# Editing a nanobody against an archaeal TrmB-domain protein

The starting design is a 118-residue nanobody modelled against a transcription regulator TrmB N-terminal domain-containing protein from a Thermoprotei archaeon.

Target sequence: MMSNQATEHKYINRWLKKREFLSYYLIYKVYGSRNFNIGEASDLLIQKFCCSRKVAYNIIKRLYKTGLLIKVDKAIYKCRDLHDALDSYLSTYILKRCRQRERESA

Starting nanobody: QVKLEESGGGLVQAGGSLRLSCAASGSTFSLSSMGWFRQAPGKEREFVADILWSDGTTYYADSVKGRFTIYRDNYKNTVYLQMNSLKPEDTAVYYCNAVDSKYPEVYWGQGTQVTVSS

The two are predicted to dock like this:
Amino acid sequence: MMSNQATEHKYINRWLKKREFLSYYLIYKVYGSRNFNIGEASDLLIQKFCCSRKVAYNIIKRLYKTGLLIKVDKAIYKCRDLHDALDSYLSTYILKRCRQRERESA
Amino acid sequence: QVKLEESGGGLVQAGGSLRLSCAASGSTFSLSSMGWFRQAPGKEREFVADILWSDGTTYYADSVKGRFTIYRDNYKNTVYLQMNSLKPEDTAVYYCNAVDSKYPEVYWGQGTQVTVSS
């Protein structure tokens, strides 16, 4: 079993919702690749997306579950590198598209 | 898997200097960043310094700016923390961490004790 590939594929194996990617990109624009506290990221989302603290918190939890944010320590997160995130998403898309093409040709 | 080995800790008088080292081994070179955190007795672990592997950009906690310098070896997966003008409040266990860019995982060292006496 290829555990490392399966783990990485699990993080990016679902289609990202537009809000999820836009939230990630906003956080990435402000913090880049530095560590940040969940509270400051929540405040950023509340301010920019005009949402409740509950919604901001849920967005951050979702980004962490999808692998776009990395939990470095208690309450401390980091954005996954933008290039790596996009490459993973692209790879997933290419694989799915090639499976569709094989079904249509059969 | 990445393994981290810290070294360079010890006892030093206030105003002194120490250099910490952390070597990463056991994986392909896909590091995103390496950095240092510290934990004083009875306190939460706190961020100290970070260096991005792609371009060498550094970040520091406000409490250490101007006194601590993080840098890396270009040919090794090794990061250093030069600590100058040490104060008793810098006393802590210093932990190295590494973030893998490809399989995004965080790895921690076992820590090295730094003790700054008055």
């Amino acid at each position: 079993m290829m555990s490392n590939q399966a783990t990485e594929h699990k993080y990016i194996n679902r289609w990202l919702k537009k809000r999820e990617f836009l939230s990630y990109y906003l956080i990435y624009k402000v913090y880049g690749s530095r560590n940040f506290n969940i509270g400051e990221a929540s405040d950023l989302l509340i301010q920019k997306f005009c949402c409740s603290r509950k919604v901001a918190y849920n967005i951050i939890k979702r980004l962490y579950k999808t692998g776009l944010l990395i939990k470095v320590d208690k309450a401390i997160y980091k954005c996954r590198d933008l290039h790596d995130a996009l490459d993973s998403y692209l790879s997933t898309y290419i694989l799915k598209r090639c499976r569709q093409r094989e079904r249509e040709s059969a | 898997q990445v393994k981290l080995e810290e070294s360079g800790g010890g006892l030093v008088q206030a105003g002194g200097s120490l250099r910490l080292s952390c070597a990463a081994s056991g994986s392909t070179f896909s590091l995103s960043s390496m950095g240092w955190f510290r934990q004083a007795p009875g306190k939460e672990r706190e961020f100290v310094a970070d260096i991005l592997w792609s371009d060498g950009t550094t970040y520091y906690a406000d409490s250490v700016k101007g006194r601590f310098t993080i840098y890396r070896d270009n040919y090794k997966n090794t990061v250093y923390l030069q600590m100058n003008s040490l104060k008793p409040e810098d006393t802590a266990v210093y932990y190295c961490n590494a973030v893998d860019s490809k399989y995004p995982e965080v790895y921690w060292g076992q820590g090295t004790q730094v003790t700054v006496s008055s």

Numbering is sequential along each chain rather than following an antibody scheme. All structures and outcomes are model predictions, so experiments might show different effects on binding.

The nanobody rests its framework against the target's strands. Its Phe37 and Trp108 cover target Val72 and Asp73, while its Glu44 and Arg45 form salt bridges with target Lys74 and Asp73. CDR1 and CDR2 meet target Lys78 and the loop carrying Ser33 and Arg34. CDR3 runs across target Val72 and Ile70 toward Arg80 and the helical Asp84.

Each trial edits the nanobody and is compared with the incumbent, the best design so far.

## Trial 1: serine 33 to aspartate

Q: What does aspartate do at this CDR1 position?

A: The edit is predicted to be severely damaging. Binder Ser33 hydrogen-bonds to target Lys78, and with aspartate no reliable pose emerges. An acid beside a lysine looks attractive, but binder Asp50 already pairs with that lysine, and the site may need something small and neutral.

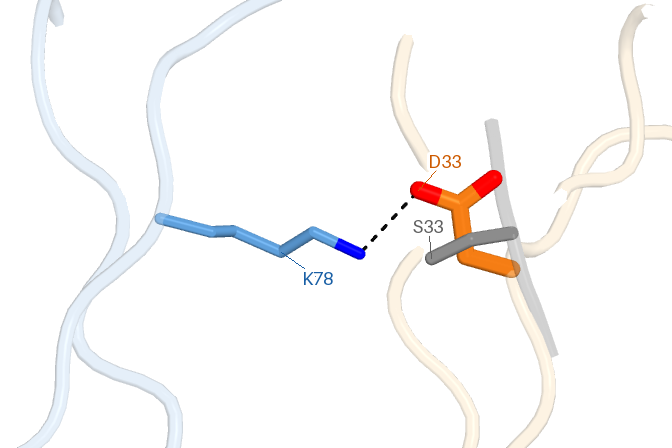
Serine 33 to aspartate near target Lys78, with the old side chain gray, the new one orange and target residues blue. Throughout, dashed lines are the polar contacts of just the one model drawn; the text counts only contacts that most of the models share.

## Trial 2: proline 104 to asparagine

Q: How does CDR3 respond to asparagine here?

A: It is predicted to be highly damaging. Binder Pro104 lies against target Ile70 and Arg80, whereas the variant has no dependable placement. A polar amide is probably a poor partner for isoleucine and the hydrocarbon stem of arginine.

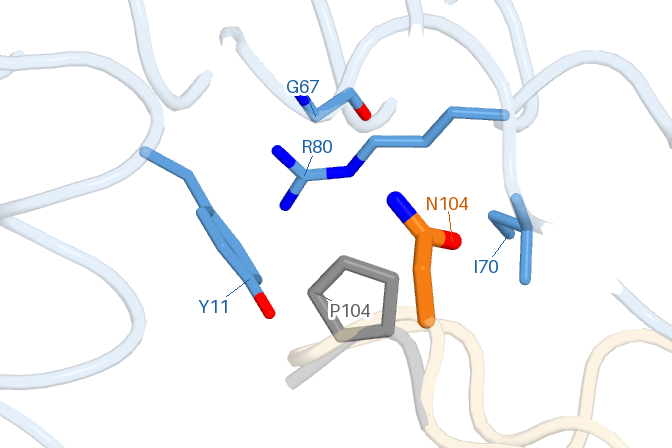
Proline 104 to asparagine, overlaid on the incumbent's pose, with target Ile70 and Arg80.

## Trial 3: aspartate 50 to isoleucine, tyrosine 59 to asparagine

Q: What follows from these two CDR2 edits?

A: Together they are predicted to be very damaging. Binder Asp50 forms a salt bridge with target Lys78, and binder Tyr59 leans on target Arg34. The edits remove both the charge and the ring, and either loss could explain why the variant cannot be placed with confidence.

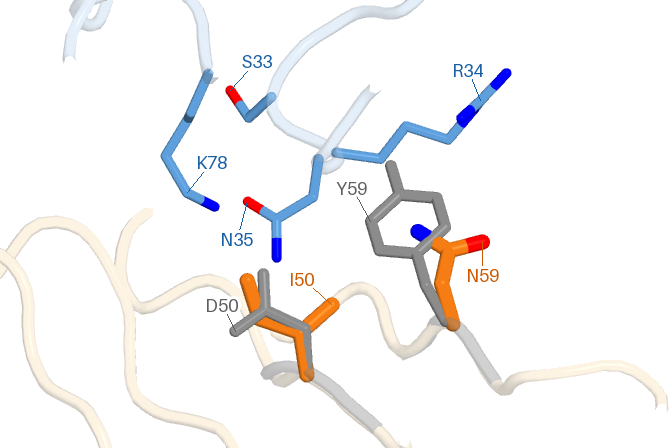
Aspartate 50 to isoleucine and tyrosine 59 to asparagine, overlaid on the incumbent's pose, with target Arg34 and Lys78.

## Trial 4: serine 101 to aspartate, proline 104 to glycine

Q: How does this CDR3 pair fare?

A: The pair is predicted to be damaging, and its pose is uncertain. Binder Ser101 hydrogen-bonds to target Asp84, which an aspartate would likely repel. Glycine also removes the ring that touches target Ile70 and Arg80. The two effects cannot be separated.

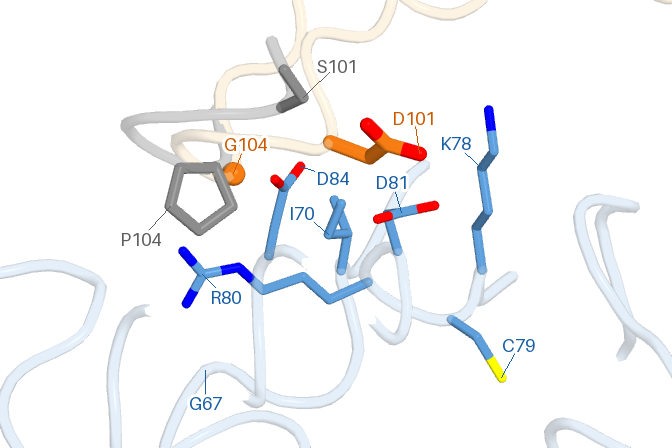
Serine 101 to aspartate and proline 104 to glycine, with target Ile70, Arg80 and Asp84.

## Trial 5: asparagine 97 to aspartate

Q: What happens when this amide at the base of CDR3 becomes an acid?

A: The edit is predicted to be severely damaging, leaving no credible pose. Binder Asn97 only grazes target Val72, so contacts alone explain little. A partly buried charge beside a nonpolar patch may be the cost.

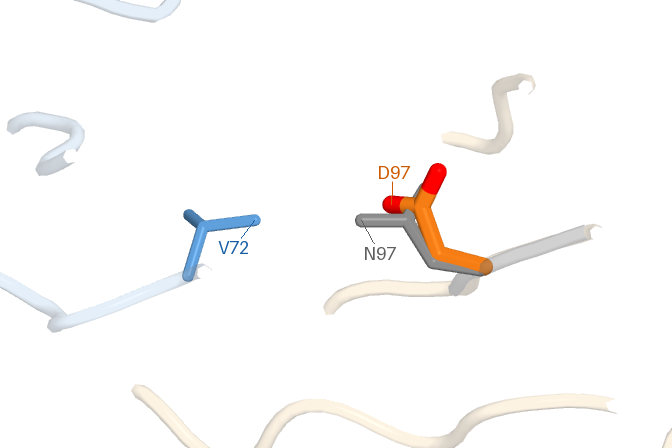
Asparagine 97 to aspartate, overlaid on the incumbent's pose, with target Val72.

## Trial 6: serine 33 to methionine, proline 104 to isoleucine

Q: What do nonpolar replacements in CDR1 and CDR3 achieve?

A: The combination is predicted to be highly damaging, with no settled binding mode. Methionine cannot reproduce the serine's hydrogen bond to target Lys78. Isoleucine might suit target Ile70 and Arg80 chemically, but it cannot be judged apart from the methionine.

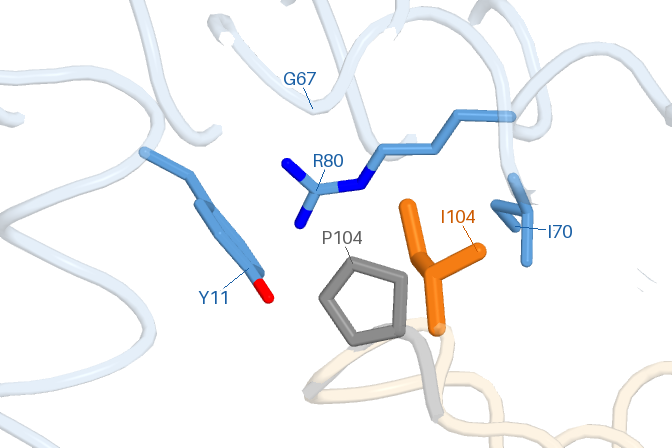
Proline 104 to isoleucine, overlaid on the incumbent's pose, with target Ile70 and Arg80.

## Trial 7: tyrosine 103 to isoleucine

Q: What comes of exchanging this CDR3 ring for a branched chain?

A: The exchange is predicted to be tolerated, with essentially no change, and the incumbent stays. Neither residue keeps a lasting contact with the target, which suggests the ring contributes little to the interface.

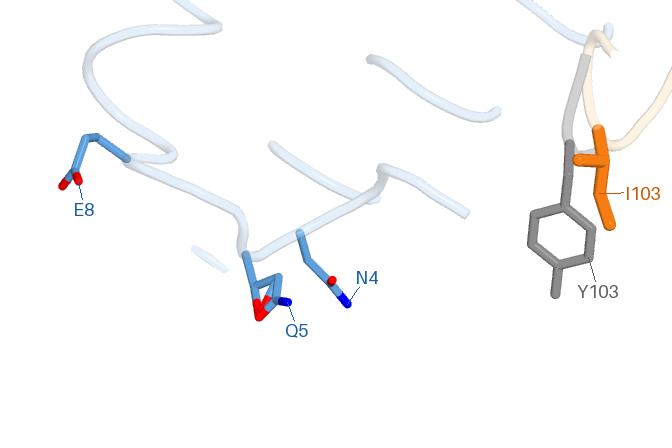
Tyrosine 103 to isoleucine, with target Asn4, Gln5 and Glu8.

## Trial 8: proline 104 to aspartate

Q: How does a negative charge fare at this CDR3 position?

A: Aspartate is predicted to be damaging, though less so than asparagine. The proline's packing against target Ile70 and Arg80 gives way to an unreliable pose. Attraction to the arginine may partly offset the loss of nonpolar surface.

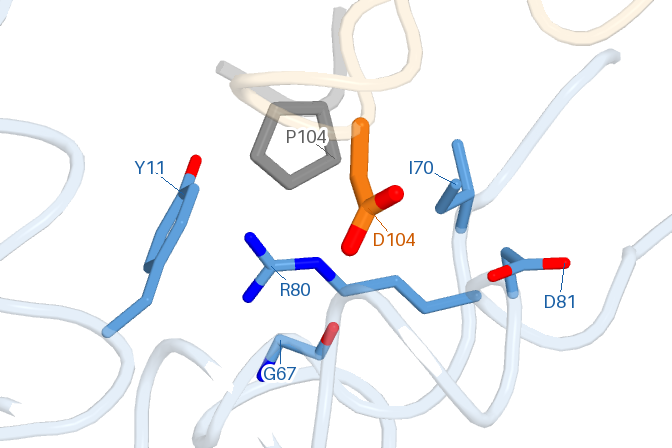
Proline 104 to aspartate, overlaid on the incumbent's pose, with target Ile70 and Arg80.

## Trial 9: valine 99 to tyrosine

Q: What does a larger side chain do early in CDR3?

A: Tyrosine is predicted to be very damaging. Binder Val99 nestles against target Lys78, and the variant finds no convincing fit. The ring may crowd the lysine and its partners, binder Ser33 and Asp50.

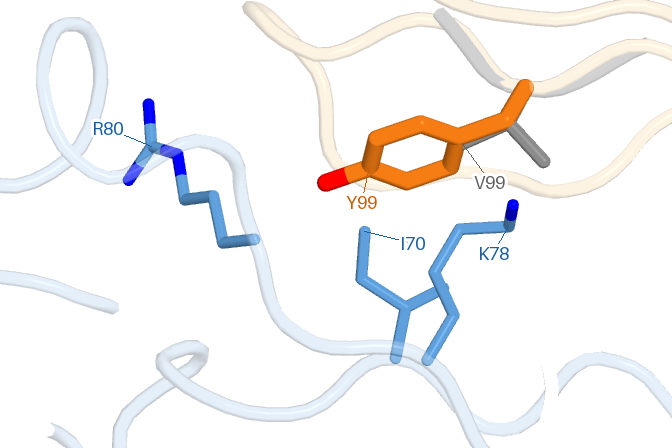
Valine 99 to tyrosine, overlaid on the incumbent's pose, with target Ile70, Lys78 and Arg80.

## Trial 10: serine 33 to isoleucine

Q: How does CDR1 respond to isoleucine here?

A: This edit is predicted to be severely damaging, with no trustworthy pose. The hydroxyl that bonds to target Lys78 is gone. Aspartate and isoleucine differ sharply in chemistry, yet both are larger than serine and lack its hydroxyl, which may explain their shared result.

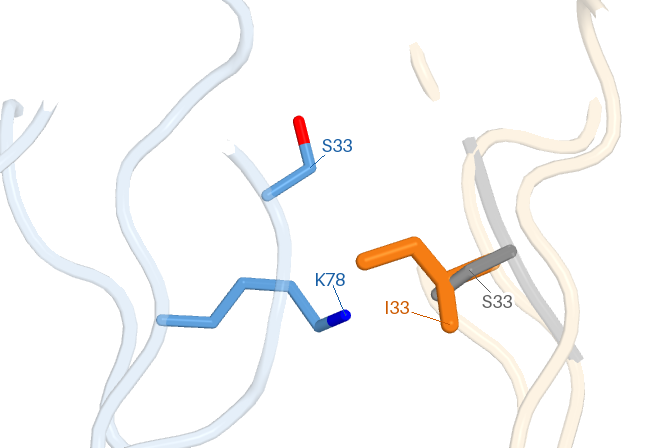
Serine 33 to isoleucine, overlaid on the incumbent's pose, with target Ser33 and Lys78.

## Trial 11: leucine 52 to tyrosine

Q: What is the effect of an aromatic ring at this CDR2 position?

A: The ring is predicted to be highly damaging. Binder Leu52 rests on target Ser33, while the tyrosine variant has no clear placement. There may be too little room against that target loop.

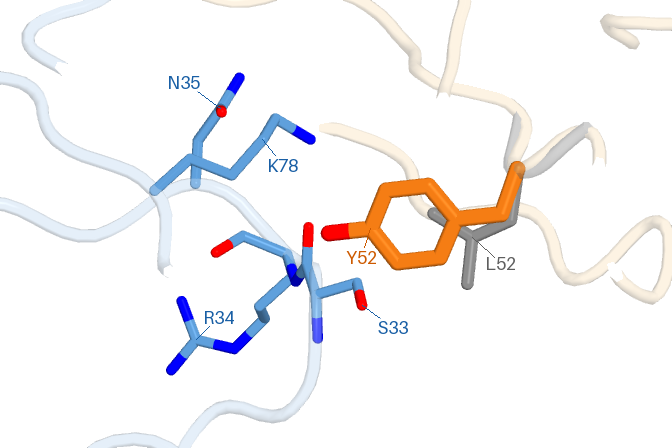
Leucine 52 to tyrosine, overlaid on the incumbent's pose, with target Ser33, Arg34 and Asn35.

## Trial 12: serine 33 to aspartate, tyrosine 103 to tryptophan

Q: How do these CDR1 and CDR3 edits behave together?

A: They are predicted to be very damaging, and the pose is unresolved. The aspartate, which replaces a hydrogen-bond partner of target Lys78, is enough to do this alone in trial 1. Binder Tyr103 has no persistent target contact, and tryptophan offers no rescue.

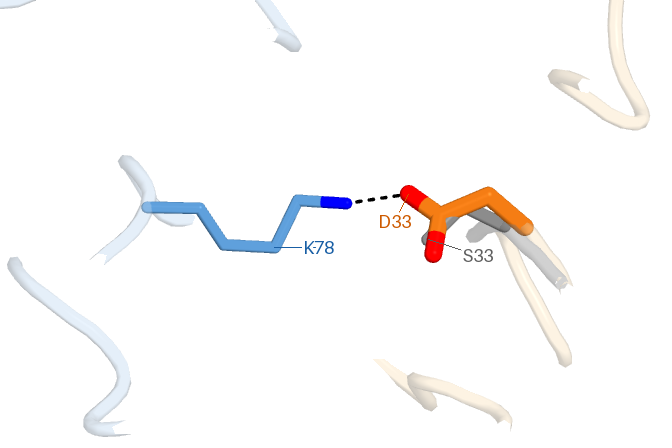
Serine 33 to aspartate, with target Lys78.

## Trial 13: phenylalanine 29 to serine

Q: What happens when this CDR1 ring becomes a small polar group?

A: The edit is predicted to be advantageous, and the variant becomes the incumbent. Neither side chain steadily touches the target. Elsewhere, binder Ser101 gains a hydrogen bond to the backbone of target Asp81, while binder Pro104 loses contact with Arg80. The effect seems indirect, and the contacts do not reveal how it arises.

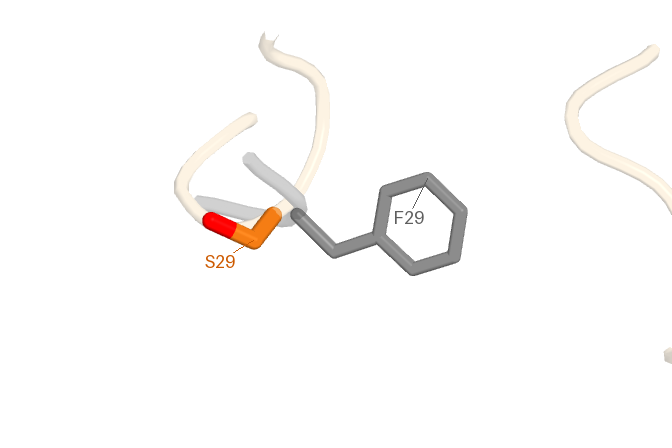
Phenylalanine 29 to serine, with no target residue near enough to draw.

## Trial 14: tyrosine 59 to phenylalanine

Q: What does removing this CDR2 hydroxyl do?

A: Its removal is predicted to be tolerated, leaving the design about level, and is not kept. The tyrosine lies on target Arg34, and phenylalanine touches both Arg34 and Ser33. The ring apparently matters more than the hydroxyl.

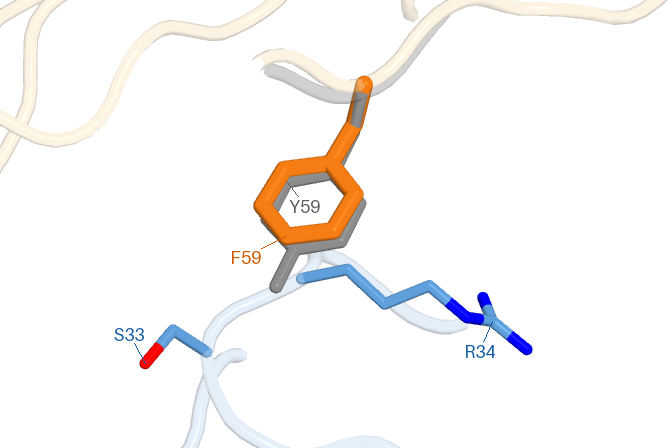
Tyrosine 59 to phenylalanine, with target Ser33 and Arg34.

## Trial 15: serine 101 to glycine, valine 106 to proline

Q: How does CDR3 take a glycine and a proline together?

A: The pair is predicted to be severely damaging. Glycine keeps a backbone hydrogen bond to target Arg80 but loses the serine's bonds to Asp81 and Asp84. Proline still touches target Val72, yet the nanobody shifts, giving up contacts with target Ile70 and Ile76 and the bond from binder Lys102 to Arg80. New hydrogen bonds to target Lys71 and Tyr64 evidently do not compensate. Either edit could drive the shift.

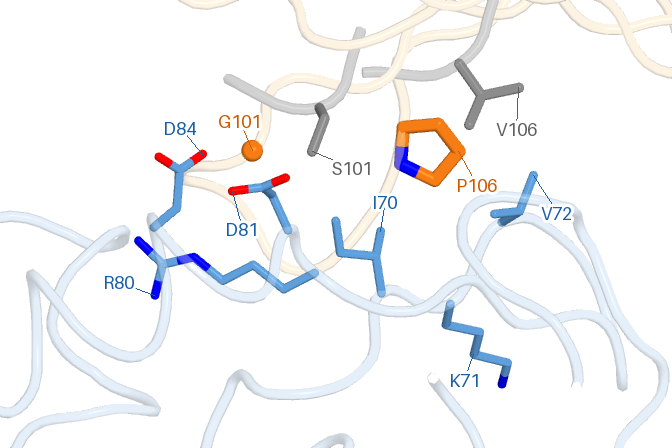
Serine 101 to glycine and valine 106 to proline, with target Val72, Arg80, Asp81 and Asp84.

## Trial 16: tryptophan 53 to leucine, proline 104 to valine

Q: What results from these aliphatic replacements in CDR2 and CDR3?

A: They are predicted to be advantageous, and both join Ser29 in the new incumbent. Binder position 53 has no regular target contact before or after. Binder Val104 reaches target Ile70 and Arg80, where the incumbent's proline touches only Ile70, and the backbone of binder Lys102 gains a hydrogen bond to target Asp84. Better nonpolar packing is a plausible reason, but neither edit is tested alone.

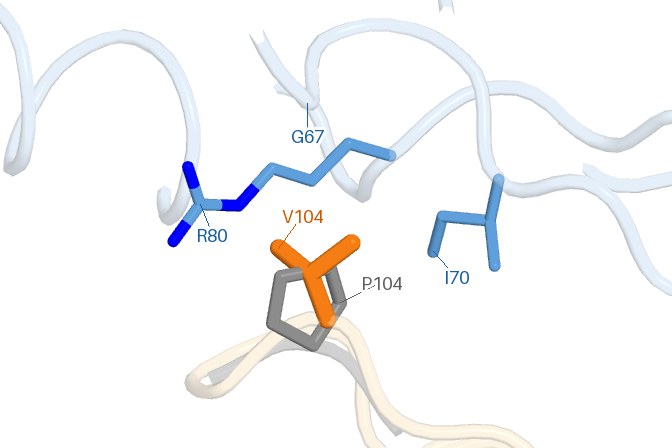
Proline 104 to valine, with target Gly67, Ile70 and Arg80.

## Trial 17: aspartate 50 to histidine, tyrosine 59 to glutamate

Q: What happens when an acid and a ring trade places in CDR2?

A: The result is predicted to be highly damaging, with no dependable pose. Histidine cannot supply the negative charge for target Lys78. Glutamate might attract target Arg34, but it lacks the ring that now covers both Arg34 and Ser33. Either edit may be responsible.

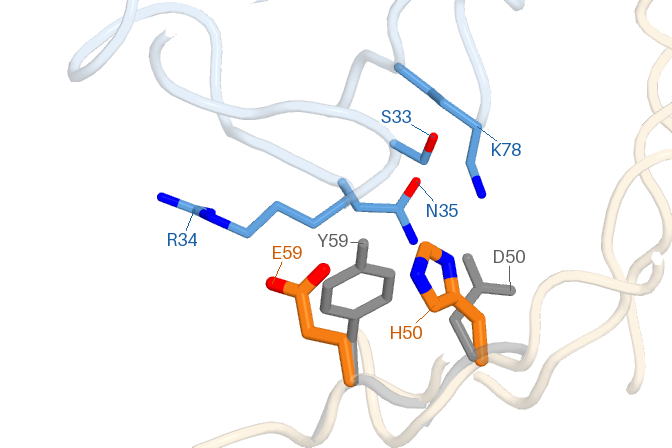
Aspartate 50 to histidine and tyrosine 59 to glutamate, overlaid on the incumbent's pose, with target Ser33, Arg34 and Lys78.

## Trial 18: aspartate 50 to asparagine, serine 101 to alanine

Q: How do these similar-sized replacements in CDR2 and CDR3 fare?

A: Jointly they are predicted to be very damaging, and the placement is unclear. Asparagine removes the charge paired with target Lys78, and alanine removes the hydroxyl facing target Asp81 and Asp84. Matching size is apparently not enough at one or both positions.

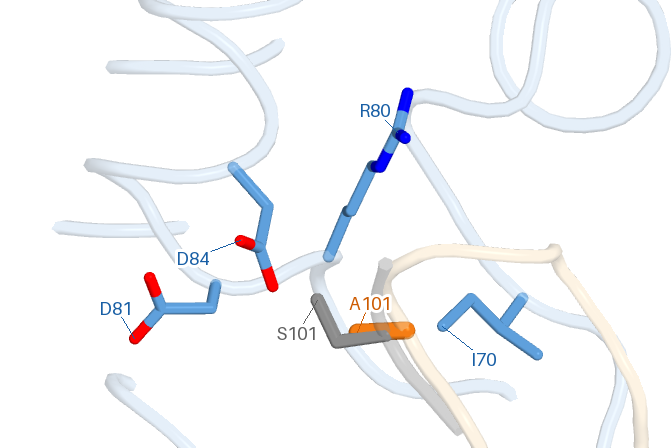
Serine 101 to alanine, overlaid on the incumbent's pose, with target Arg80, Asp81 and Asp84.

## Trial 19: tyrosine 59 to tryptophan, serine 101 to arginine

Q: What do larger side chains in CDR2 and CDR3 bring?

A: This pair is predicted to be damaging. Tryptophan keeps the packing on target Ser33 and Arg34. Arginine gives up the serine's bonds to target Arg80 and Asp84, instead hydrogen-bonding to target Ser33 and the backbones of Cys79 and Asp81, and lying along Ile70 and Lys78. Binder Lys102 trades its backbone bond to target Asp84 for a salt bridge. The added contacts do not explain the decline, and neither edit is isolated.

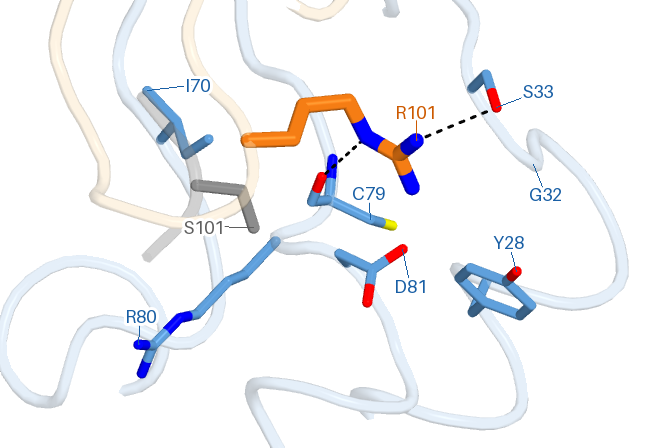
Tyrosine 59 to tryptophan's partner edit, serine 101 to arginine, with target Ser33, Ile70, Cys79 and Asp81.

## The resulting design

The best design overall comes from trial 16 and carries phenylalanine 29 to serine, tryptophan 53 to leucine and proline 104 to valine. It is predicted to be much better than the start, although its modelled interface is only moderately certain.

Final nanobody: QVKLEESGGGLVQAGGSLRLSCAASGSTSSLSSMGWFRQAPGKEREFVADILLSDGTTYYADSVKGRFTIYRDNYKNTVYLQMNSLKPEDTAVYYCNAVDSKYVEVYWGQGTQVTVSS

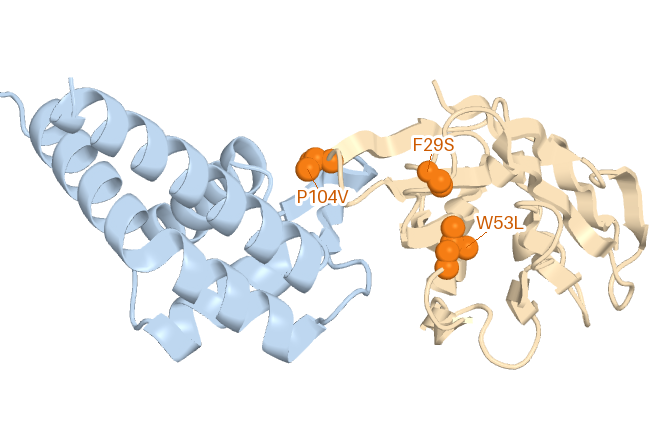
The final complex, with the target pale blue, the nanobody pale orange and the changed side chains as orange spheres.

## What this target wants from a binder

Around target Lys78, the predictions favor a small hydroxyl at binder position 33, an acid at 50 and a compact nonpolar residue at 99. Against target Ser33 and Arg34, they favor leucine over tyrosine at binder position 52 and a tyrosine or phenylalanine ring at 59.

In CDR3, they favor serine at 101, bonding to target Asp81 and Asp84, and a small nonpolar residue such as valine at 104, facing target Ile70 and Arg80. The cases for Asp50, Ser101 and Val104 rest on paired edits.

Binder Phe37, Val106 and Trp108 cover target Val72, and the framework's Glu44 and Arg45 salt bridges persist, although the framework is never varied. Outside the steady contacts, serine is favored at binder position 29, and position 103 accepts isoleucine.

The predictions argue against added bulk at binder positions 33, 52 and 99, polar side chains at 104, and new acids at 33 or 97.